Reading a nanobody interface on a spore coat protein

Two helices of the target offer a phenylalanine each to the same greasy patch, and around that patch lie arginines and acidic residues. A binder here has to satisfy both oil and charge. The target is a spore coat protein from Clostridia, and the sequence shown may be one domain of it. The binder is a nanobody, a single antibody domain that makes contact mainly through three loops, CDR1, CDR2 and CDR3. Both chains are numbered sequentially.

Target sequence: MKNSKREITLNEYDSLEDMLFMEKSLMREYCTAIFSARRKETRVYLVEAFSSVAEDVFFLEDLLAARADQKEKD
Starting nanobody: QVQLVESGGGLVQAGGSLRLSCAASGSTFTILFVGWYRQAPGKERELVAAIAFDDEILYADSVKGRFTISRDNAKNTVYLQMNSLKPEDTAVYYCNFVVMEYTDDGSRVKDYWGKGTPVTVSS

Here is the predicted structure of the unmutated complex.
Amino acid sequence: MKNSKREITLNEYDSLEDMLFMEKSLMREYCTAIFSARRKETRVYLVEAFSSVAEDVFFLEDLLAARADQKEKD
Amino acid sequence: QVQLVESGGGLVQAGGSLRLSCAASGSTFTILFVGWYRQAPGKERELVAAIAFDDEILYADSVKGRFTISRDNAKNTVYLQMNSLKPEDTAVYYCNFVVMEYTDDGSRVKDYWGKGTPVTVSS
């Protein structure tokens, strides 16, 4: 029996969960880079870049919490 | 503004122990990561230990197995338990808080440093 072509359904919730996982992994890499930075100028740059990722993570967490509430009610 | 208060440093003989504390107070904030750095005379500041936002802990290789970082979130306090101290551990130790700080103008990541606490380990 040949496998049928599996339809890939865009699921907003699953896509946002994937993005959150990736953003948290990026936050971790920024933490490592900040800890390893030797020059003050490099650290300032990395902390500023890190702040953007941290804001994205907080936004995604809030968005997913709202979507989880809707999913449970279904 | 956030204020950092460090304590626990001093003079100790090799093989001894010290416990450093650093308490943060002031503005409303969420901790993104917190840790300890040290700087010996004539050397660059280096990481000692840190706790990241997801509670993962990182140690410098030179202190693994001897130092333990911990925190008390209710008190916004980070600790460094330093055991089996060596003369090479002599430095000024700085606590570091990187936080998301909330003000009337919005939120902003801020990088706070303590004033430093000297640790001297005599041979």
């Amino acid at each position: 029996m040949k496998n049928s072509k599996r339809e890939i359904t865009l699921n907003e919730y699953d896509s946002l969960e994937d993005m959150l996982f990736m953003e948290k992994s990026l936050m971790r890499e920024y933490c490592t880079a900040i800890f390893s930075a030797r020059r003050k100028e490099t650290r300032v740059y990395l902390v500023e870049a890190f702040s953007s990722v941290a804001e994205d993570v907080f936004f995604l967490e809030d968005l997913l919490a709202a979507r989880a509430d809707q999913k449970e009610k279904d | 503004q956030v204020q950092l208060v460090e304590s626990g440093g001093g003079l100790v003989q090799a093989g001894g122990s010290l416990r450093l504390s650093c308490a943060a107070s002031g503005s409303t904030f969420t901790i993104l990561f917190v840790g300890w750095y040290r700087q010996a005379p004539g050397k660059e500041r280096e990481l000692v230990a840190a706790i990241a936002f997801d509670d993962e802990i990182l140690y410098a290789d030179s202190v693994k197995g001897r130092f333990t970082i911990s925190r008390d979130n209710a008190k916004n306090t980070v600790y460094l338990q330093m055991n089996s101290l060596k003369p090479e551990d002599t430095a000024v130790y700085y606590c570091n808080f990187v936080v998301m700080e909330y003000t009337d103008d919005g939120s902003r990541v801020k990088d706070y440093w303590g004033k430093g606490t000297p640790v001297t380990v005599s041979s």

The structures and the binding outcomes here all come from computation on predicted interfaces; nobody has measured them.

The two phenylalanines are the target's Phe35 and Phe50. In the starting model, the binder's CDR1 covers both, its CDR2 acids face the target's Arg28, and Asp111 in CDR3 faces the target's Arg43. Each candidate below changes the baseline, meaning the best-ranked design so far.

What happens when CDR1 takes F29W, T30R and F33L while CDR2 takes L58K? Phe29 has no steady contact, Thr30 only grazes the target's Phe58, Phe33 covers the target's Cys31, Ile34, Phe35 and Phe50, and Leu58 lies against Phe35. The candidate comes out ahead in the prediction, so all four swaps carry forward. Leu33 and Lys58 keep their predecessors' contacts, Trp29 still touches nothing steadily, and Arg30 now lies against the target's Phe58. Arginine's longer side chain may help there, but the four swaps cannot be separated.

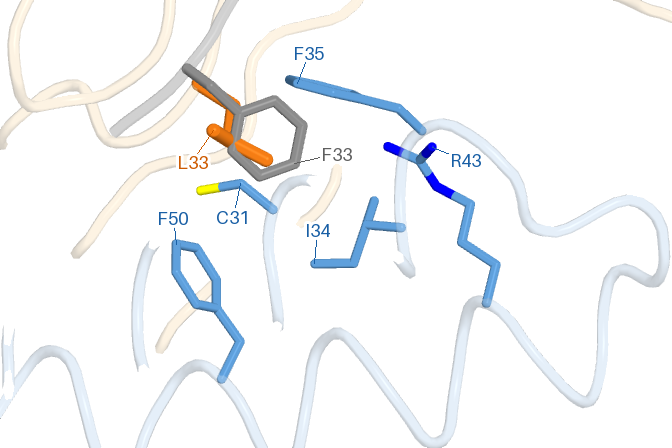
Close-up of F33L, with the old side chain in gray, the new one in orange and the target's Cys31, Ile34, Phe35, Arg43 and Phe50 in blue. The close-ups each come from a single predicted structure, whose polar contacts are dashed; a bond that most other predictions lack is treated as absent in the text.

Can the tip of CDR2 trade its aromatic ring and its charge, through F53D and D54T? Phe53 rests on the target's Met27, Arg28 and Cys31, and Asp54 forms a salt bridge with Arg28. This candidate ranks lower, and the baseline stays. Asp53 only skims the target's Met27 and Phe58, while Thr54 touches Met27, Arg28 and Cys31 without a salt bridge. The likely cost is the loss of a large greasy surface and a negative charge together.

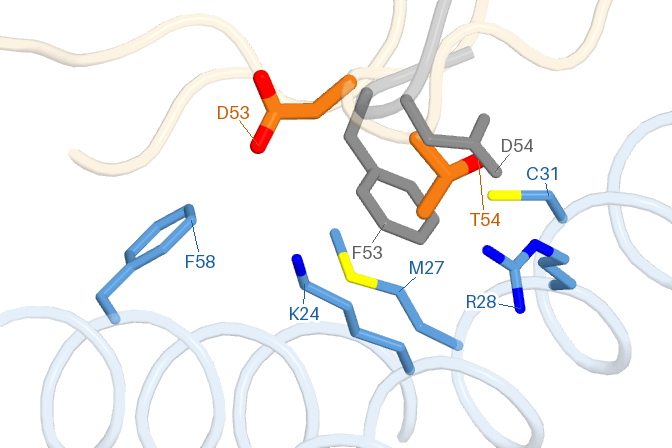
Close-up of F53D and D54T, with the target's Lys24, Met27, Arg28, Cys31 and Phe58.

Does the interface need its charges at CDR1 and CDR3? R30V replaces the arginine lying on the target's Phe58, and D111Y replaces the aspartate paired with the target's Arg43. The prediction puts this candidate far behind, and the baseline is unchanged. The model finds no dependable placement, so new contacts cannot be read. Losing the negative charge opposite Arg43 is a plausible contributor.

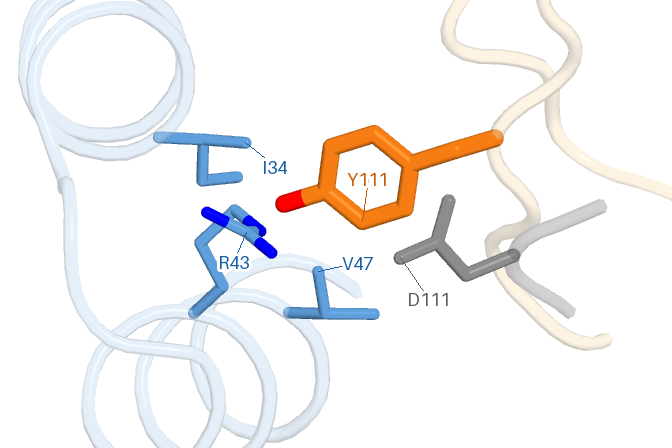
Close-up of D111Y, with the target's Ile34, Arg43 and Val47.

How do four gentler-looking swaps fare: L33I, D54Q, S107T and D111Q? Leu33 fills the patch formed by the target's Cys31, Ile34, Phe35 and Phe50. Asp54 and Asp111 pair with Arg28 and Arg43, and Ser107 in CDR3 lightly touches the target's Glu55. There is a large predicted loss, and the baseline holds. Again the pose is too uncertain to interpret. Glutamine is polar but uncharged, so two salt bridges may have been given up at once; the share of each swap is unknown.

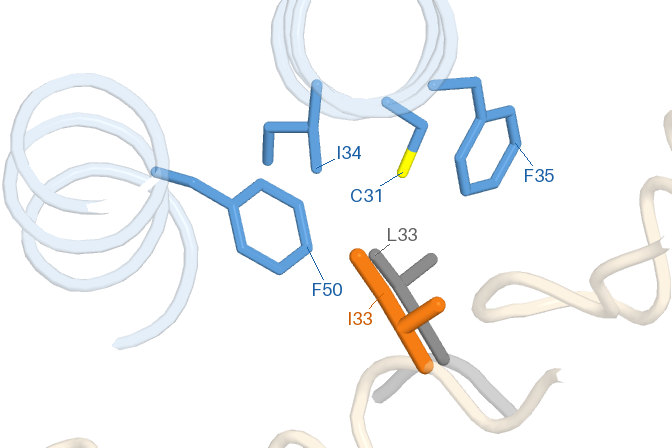
Close-up of L33I, with the target's Cys31, Ile34, Phe35 and Phe50.

Will the greasy patch accept polar side chains? L32R and L33H change neighboring CDR1 leucines, the first on the target's Phe50 and Phe58, the second on Cys31, Ile34, Phe35 and Phe50. D54S removes the partner of Arg28, and S107G trims the light contact with Glu55. The candidate ranks far lower and is set aside. With no trustworthy pose, the contacts offer no explanation, though placing a charged arginine and a polar histidine against greasy residues is probably unfavorable.

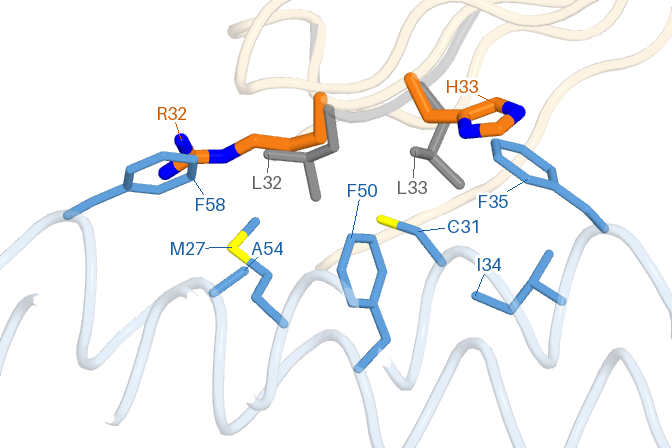
Close-up of L32R and L33H, laid onto the earlier design's pose, with the target's Met27, Cys31, Ile34, Phe35, Phe50, Ala54 and Phe58.

Is there room for a bigger ring in CDR2? A50F enlarges a small residue resting on the target's Phe35, and N96S shortens a CDR3 residue hydrogen-bonded to Arg43. The pair comes out behind in the prediction, leaving the baseline in place. Phe50 of the binder still meets the target's Phe35, and Ser96 keeps the bond to Arg43. Tyr37 gains packing on Phe35 and a hydrogen bond to its backbone, and Val109 gains a backbone hydrogen bond to Ser51, while Lys58 leaves Phe35. These contacts do not explain the lower rank.

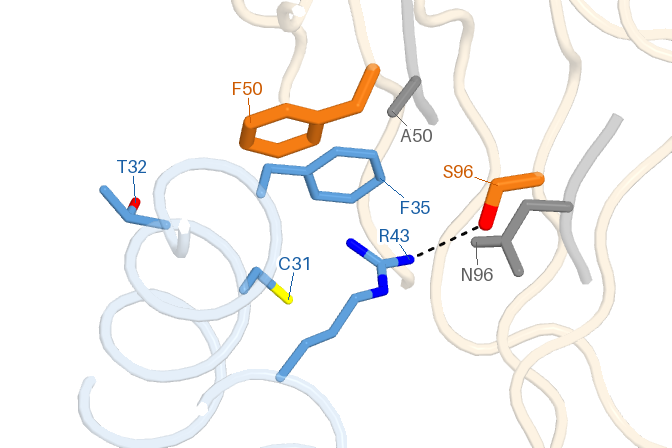
Close-up of A50F and N96S, with the target's Cys31, Thr32, Phe35 and Arg43.

What if CDR3 slims down through M100L and V109G? Met100 touches the target's Ala54, Glu55 and Phe58, and Val109 touches Ser51. The result is a large predicted gain, and both swaps join the baseline. Leu100 keeps Glu55 and Phe58, and Gly109 merely brushes Val47 and Ser51. Elsewhere, the binder's Leu32 reaches Ser51 and its Phe53 reaches the target's Phe50. Smaller side chains may let the neighbors settle closer, though neither swap can be credited alone.

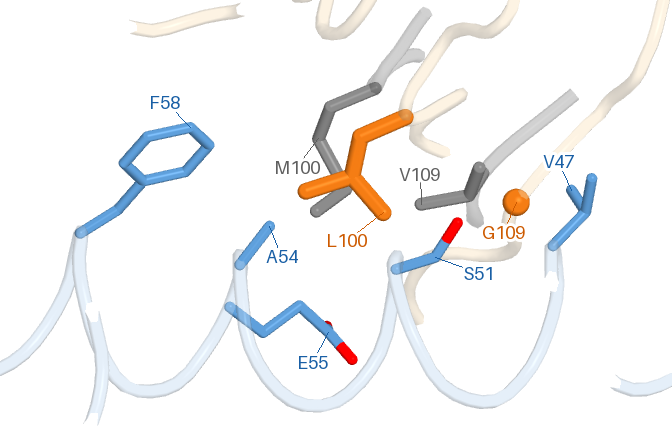
Close-up of M100L and V109G, with the target's Val47, Ser51, Ala54, Glu55 and Phe58.

Can CDR1 do without Leu32 if CDR2 changes too? L32G removes a side chain that covers the target's Phe50, Ser51, Ala54 and Phe58, and D54H replaces the partner of Arg28. This candidate ranks lower; the baseline remains. Gly32 leaves only faint contacts with Met27, Cys31 and Phe50, and His54 hydrogen-bonds to Glu61 instead. Arg30 gains salt bridges with Glu61 and Asp62, while Phe53 gains Lys24 but loses Cys31 and Phe50. The new charge pairs apparently do not repay the lost greasy cover.

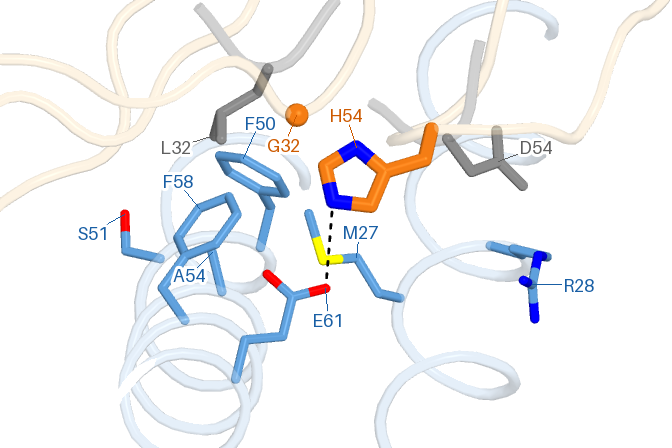
Close-up of L32G and D54H, with the target's Met27, Arg28, Phe50, Ser51, Ala54, Phe58 and Glu61.

How much do small trims in CDR3 matter? L100V shortens a residue on the target's Glu55 and Phe58. D111N keeps nearly the same shape but removes the charge from a residue that packs on Arg43 and Val47 and salt-bridges Arg43. There is a predicted loss, so neither swap is kept. Val100 touches Ser51 and Glu55 but not Phe58. Asn111 keeps its packing and a hydrogen bond to Arg43. Tyr102 takes over from Ser107 in hydrogen bonding to Glu55 and also packs there, and Gly109 adds a backbone hydrogen bond to Ser51. The neutral asparagine probably holds the arginine less strongly.

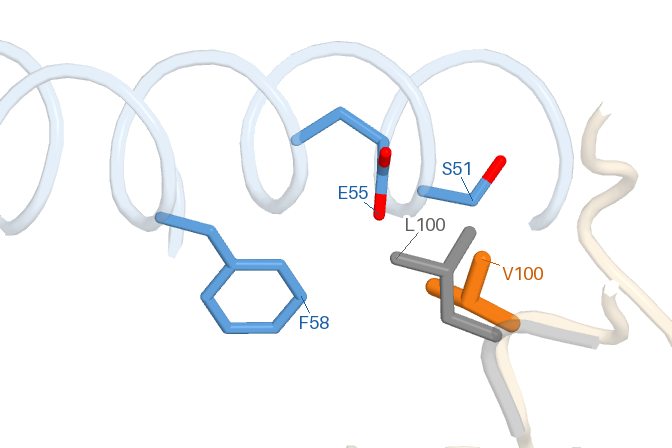
Close-up of L100V, with the target's Ser51, Glu55 and Phe58.

Would more polar and aromatic groups suit the site, as in F53E, D54Q, N96Y and L100Y? Phe53 covers the target's Met27, Arg28, Cys31 and Phe50; Asp54 pairs with Arg28; Asn96 hydrogen-bonds to Arg43; Leu100 meets Glu55 and Phe58. The candidate comes out behind in the prediction, and the baseline stands. Glu53 keeps only Met27. Gln54 packs on Lys24 and hydrogen-bonds to Arg28, Tyr96 packs on Ile34 and Arg43, and Tyr100 reaches Ser51, Glu55 and Phe58, with a hydrogen bond to Glu55. Gly109 gains a backbone hydrogen bond to Ser51, but Tyr37 loses Arg43 and Ser107 loses Glu55. The shrunken greasy contact at position 53 is a likely cost.

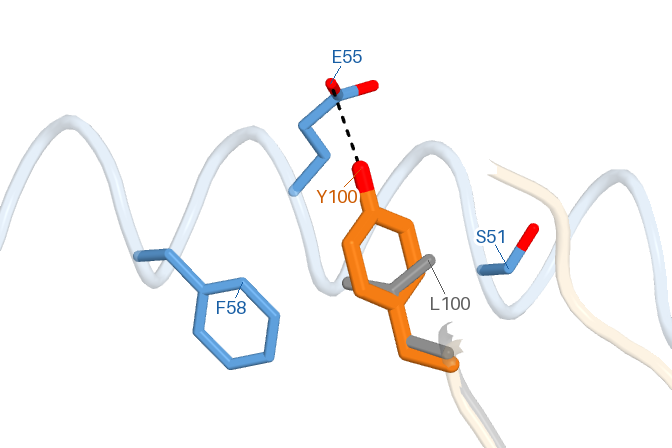
Close-up of L100Y, with the target's Ser51, Glu55 and Phe58.

Does a ring at position 33 work in the present baseline? L33F enlarges the leucine on the target's Cys31, Ile34, Phe35 and Phe50, while D111G removes the side chain that packs on Arg43 and Val47 and salt-bridges Arg43. The prediction drops this candidate far down, and the baseline continues. Phe33 keeps all its contacts but Cys31, Gly111 just grazes Val47, and Gly109 gains a backbone hydrogen bond to Ser51. Glycine cannot answer Arg43's charge, which may account for much of the loss.

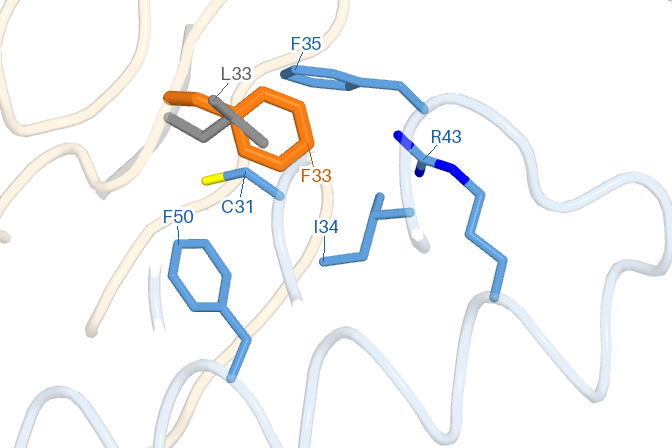
Close-up of L33F, with the target's Cys31, Ile34, Phe35, Arg43 and Phe50.

Is a longer acid better opposite Arg28? D54E lengthens the salt-bridging side chain, and V99R changes a CDR3 residue that only skims the target's Ser51. The candidate ranks lower, so Asp54 and Val99 stay. Glu54 salt-bridges both Lys24 and Arg28 and packs on Lys24, but lies near the like-charged Glu61; Arg99 finds no steady contact. Glu56 gains a salt bridge with Arg28, Phe53 gains Lys24, and Gly109 gains a backbone bond to Ser51. In exchange, Phe53 and Val98 leave Phe50, and Asp111 leaves Val47. Extra charge pairing seems not to offset the lost greasy contact.

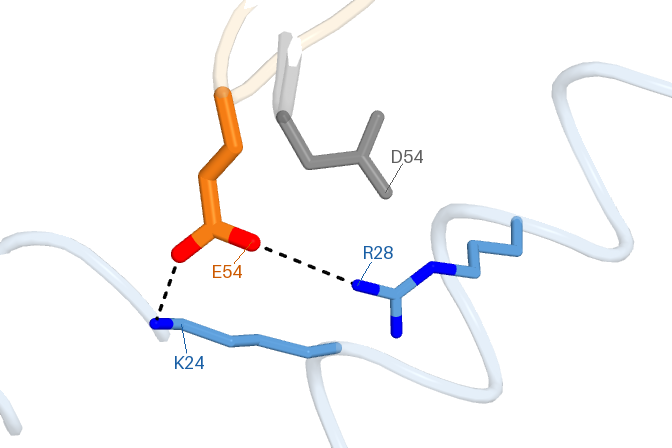
Close-up of D54E, with the target's Lys24 and Arg28.

What can one added methyl group do at each of two edges? T28I changes a CDR1 residue without steady contact, and S107T changes the CDR3 residue hydrogen-bonded to the target's Glu55. The candidate comes out ahead in the prediction, and both swaps are carried forward. Ile28 still touches nothing steadily, and Thr107 keeps the bond to Glu55. Nearby, Trp29 now packs on Glu55 and Phe58, and Arg30 salt-bridges Asp62, while Leu32 loses Ser51. The improved CDR1 contacts fit the gain, but which swap brings them is unclear.

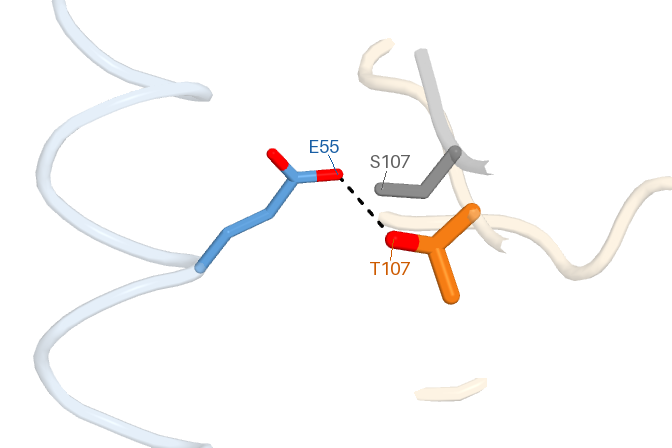
Close-up of S107T, with the target's Glu55.

Will a hydroxyl on the CDR2 ring be tolerated? F53Y adds one to the residue on the target's Met27, Arg28, Cys31 and Phe50, and V98A trims a CDR3 residue resting on Phe50. A predicted loss follows; the baseline is kept. Tyr53 loses only Arg28, while Ala98 leaves Phe50 and barely meets Val47. Leu32 gains Ser51, but Leu33 loses Cys31 and Glu44 loses its salt bridge with Arg38. Reduced greasy bulk at position 98 may contribute.

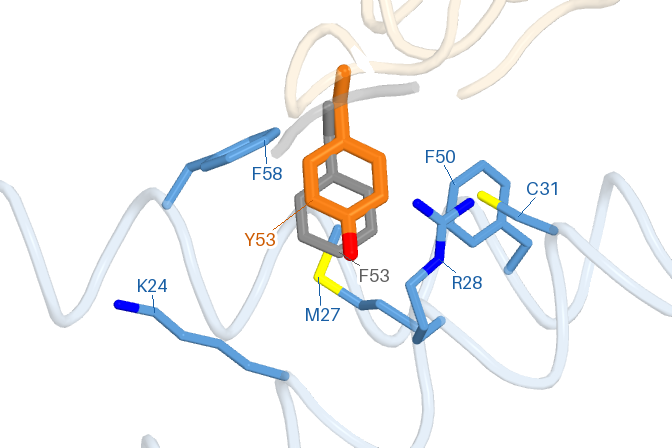
Close-up of F53Y, with the target's Lys24, Met27, Arg28, Cys31, Phe50 and Phe58.

Can CDR3 carry an acid where leucine now sits? L100E changes the residue covering the target's Ser51, Ala54, Glu55 and Phe58, and K58L changes the CDR2 residue on Phe35. The candidate falls far behind in the prediction and is not kept. Leu58 still meets Phe35. Glu100 hydrogen-bonds to Ser51 but packs beside Glu55, whose charge matches its own. Leu32 gains Ser51, Phe53 gains Phe58, and Glu56 gains a salt bridge with Arg28, yet Trp29 loses Glu55 and Phe58, and Arg30 loses Asp62. Repulsion between the two glutamates is a reasonable suspect.

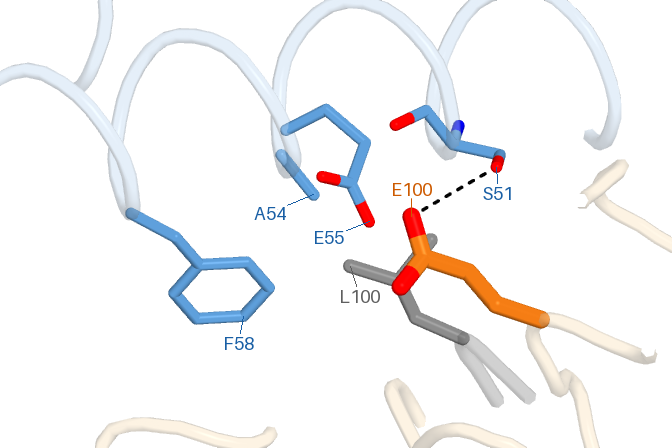
Close-up of L100E, with the target's Ser51, Ala54, Glu55 and Phe58.

How does CDR1 respond to W29N and L33P? Trp29 packs on the target's Glu55 and Phe58, and Leu33 on Cys31, Ile34, Phe35 and Phe50. This candidate ranks far lower, and the baseline is untouched. Asn29 makes no steady contact, and Pro33 loses Ile34. Arg30 loses Asp62, and Leu100 loses Ala54 and Glu55. Val98 gains Val47, Thr107 packs on Glu55, and Gly109 gains a backbone hydrogen bond to Ser51. Replacing tryptophan's broad surface with a small polar group probably hurts.

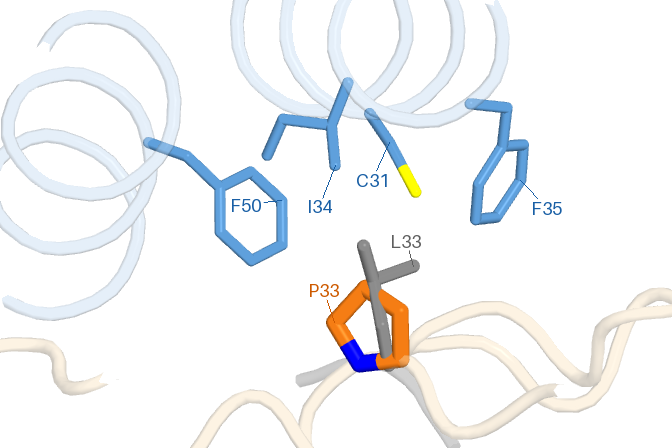
Close-up of L33P, with the target's Cys31, Ile34, Phe35 and Phe50.

Could tyrosine at position 100 make up for an empty position 111? L100Y replaces the leucine on the target's Ser51, Ala54, Glu55 and Phe58, and D111G deletes the side chain that salt-bridges Arg43 and packs on Val47. The outcome is a large predicted loss, with no change of baseline. Tyr100 packs on Glu55 and Phe58 and hydrogen-bonds to Glu55; Gly111 only brushes Val47. Val98 gains Val47, but Trp29 loses Glu55, Arg30 loses Asp62, and Leu33 loses Cys31. The tyrosine's bond does nothing for Arg43's unpaired charge, a likely weakness.

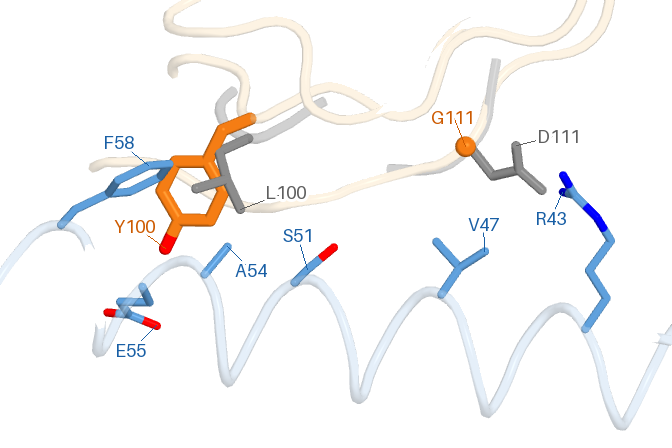
Close-up of L100Y and D111G, with the target's Arg43, Val47, Ser51, Ala54, Glu55 and Phe58.

And what of four swaps across CDR1 and CDR2: R30G, L32I, A52E and K58Y? Arg30 packs on the target's Phe58 and salt-bridges Asp62, Leu32 covers Phe50, Ala54 and Phe58, Ala52 hardly meets Cys31, and Lys58 rests on Phe35. The candidate ranks far lower, and the baseline stays as it was. Gly30 has no steady contact, Ile32 loses Phe58, Glu52 packs on Cys31, and Tyr58 keeps Phe35. Phe53 trades Phe50 for Lys24, while Val98 gains Val47 and Asp111 gains packing on Arg43. Loss of arginine's reach and charge is one probable cost.

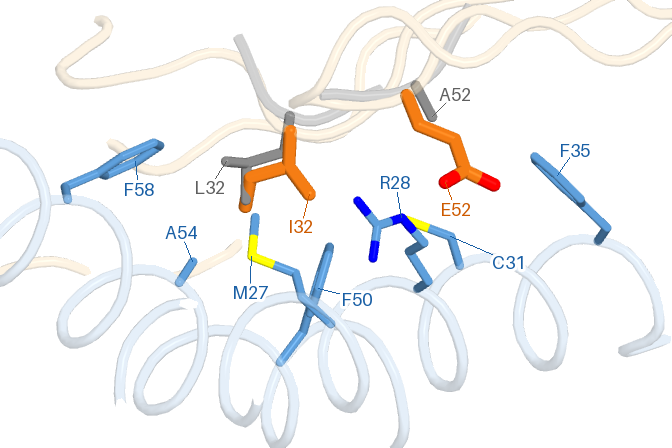
Close-up of L32I and A52E, with the target's Met27, Arg28, Cys31, Phe35, Phe50, Ala54 and Phe58.

The overall best is therefore the baseline that T28I and S107T completed, added to the earlier F29W, T30R, F33L, L58K, M100L and V109G. It ranks far above the starting design in the prediction.

Final nanobody: QVQLVESGGGLVQAGGSLRLSCAASGSIWRILLVGWYRQAPGKERELVAAIAFDDEIKYADSVKGRFTISRDNAKNTVYLQMNSLKPEDTAVYYCNFVVLEYTDDGTRGKDYWGKGTPVTVSS

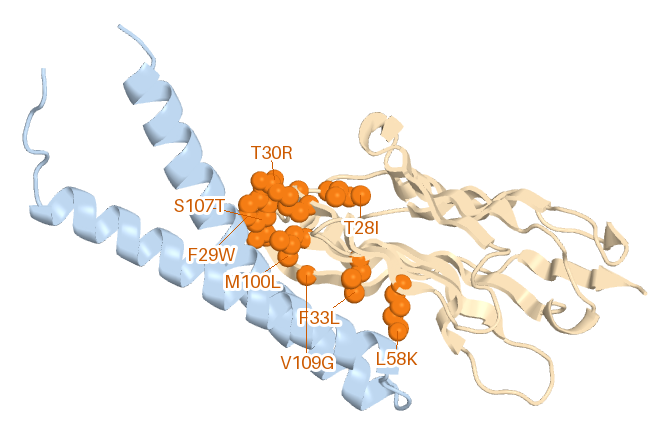
The whole final complex, with the target in pale blue, the binder in pale orange and the side chains that differ from the start as orange spheres.

What does this target want from a binder? The predictions favor a greasy center with charges placed around it. Leucines at 32 and 33 and phenylalanine at 53 cover the target's Phe50 and its neighbors; every replacement tried at these positions in the baseline ranks lower, though always alongside another swap. Leucine also looks best at 100, where valine, tyrosine and glutamate all fall behind in combination. An acid there, beside the target's Glu55, is best avoided.

Around the center, aspartate suits 111, facing Arg43, and 54, facing Arg28. Neutral substitutes at either position appear only in losing candidates, and the longer glutamate at 54 does no better. Arginine at 30 can serve both Phe58 and Asp62, and tryptophan at 29 adds surface nearby. Threonine at 107 keeps a hydrogen bond to Glu55, but its own benefit is not isolated, nor is that of glycine at 109. Above all, a new hydrogen bond or salt bridge is a poor bargain, in these predictions, when it costs greasy cover or leaves Arg43 without its acid.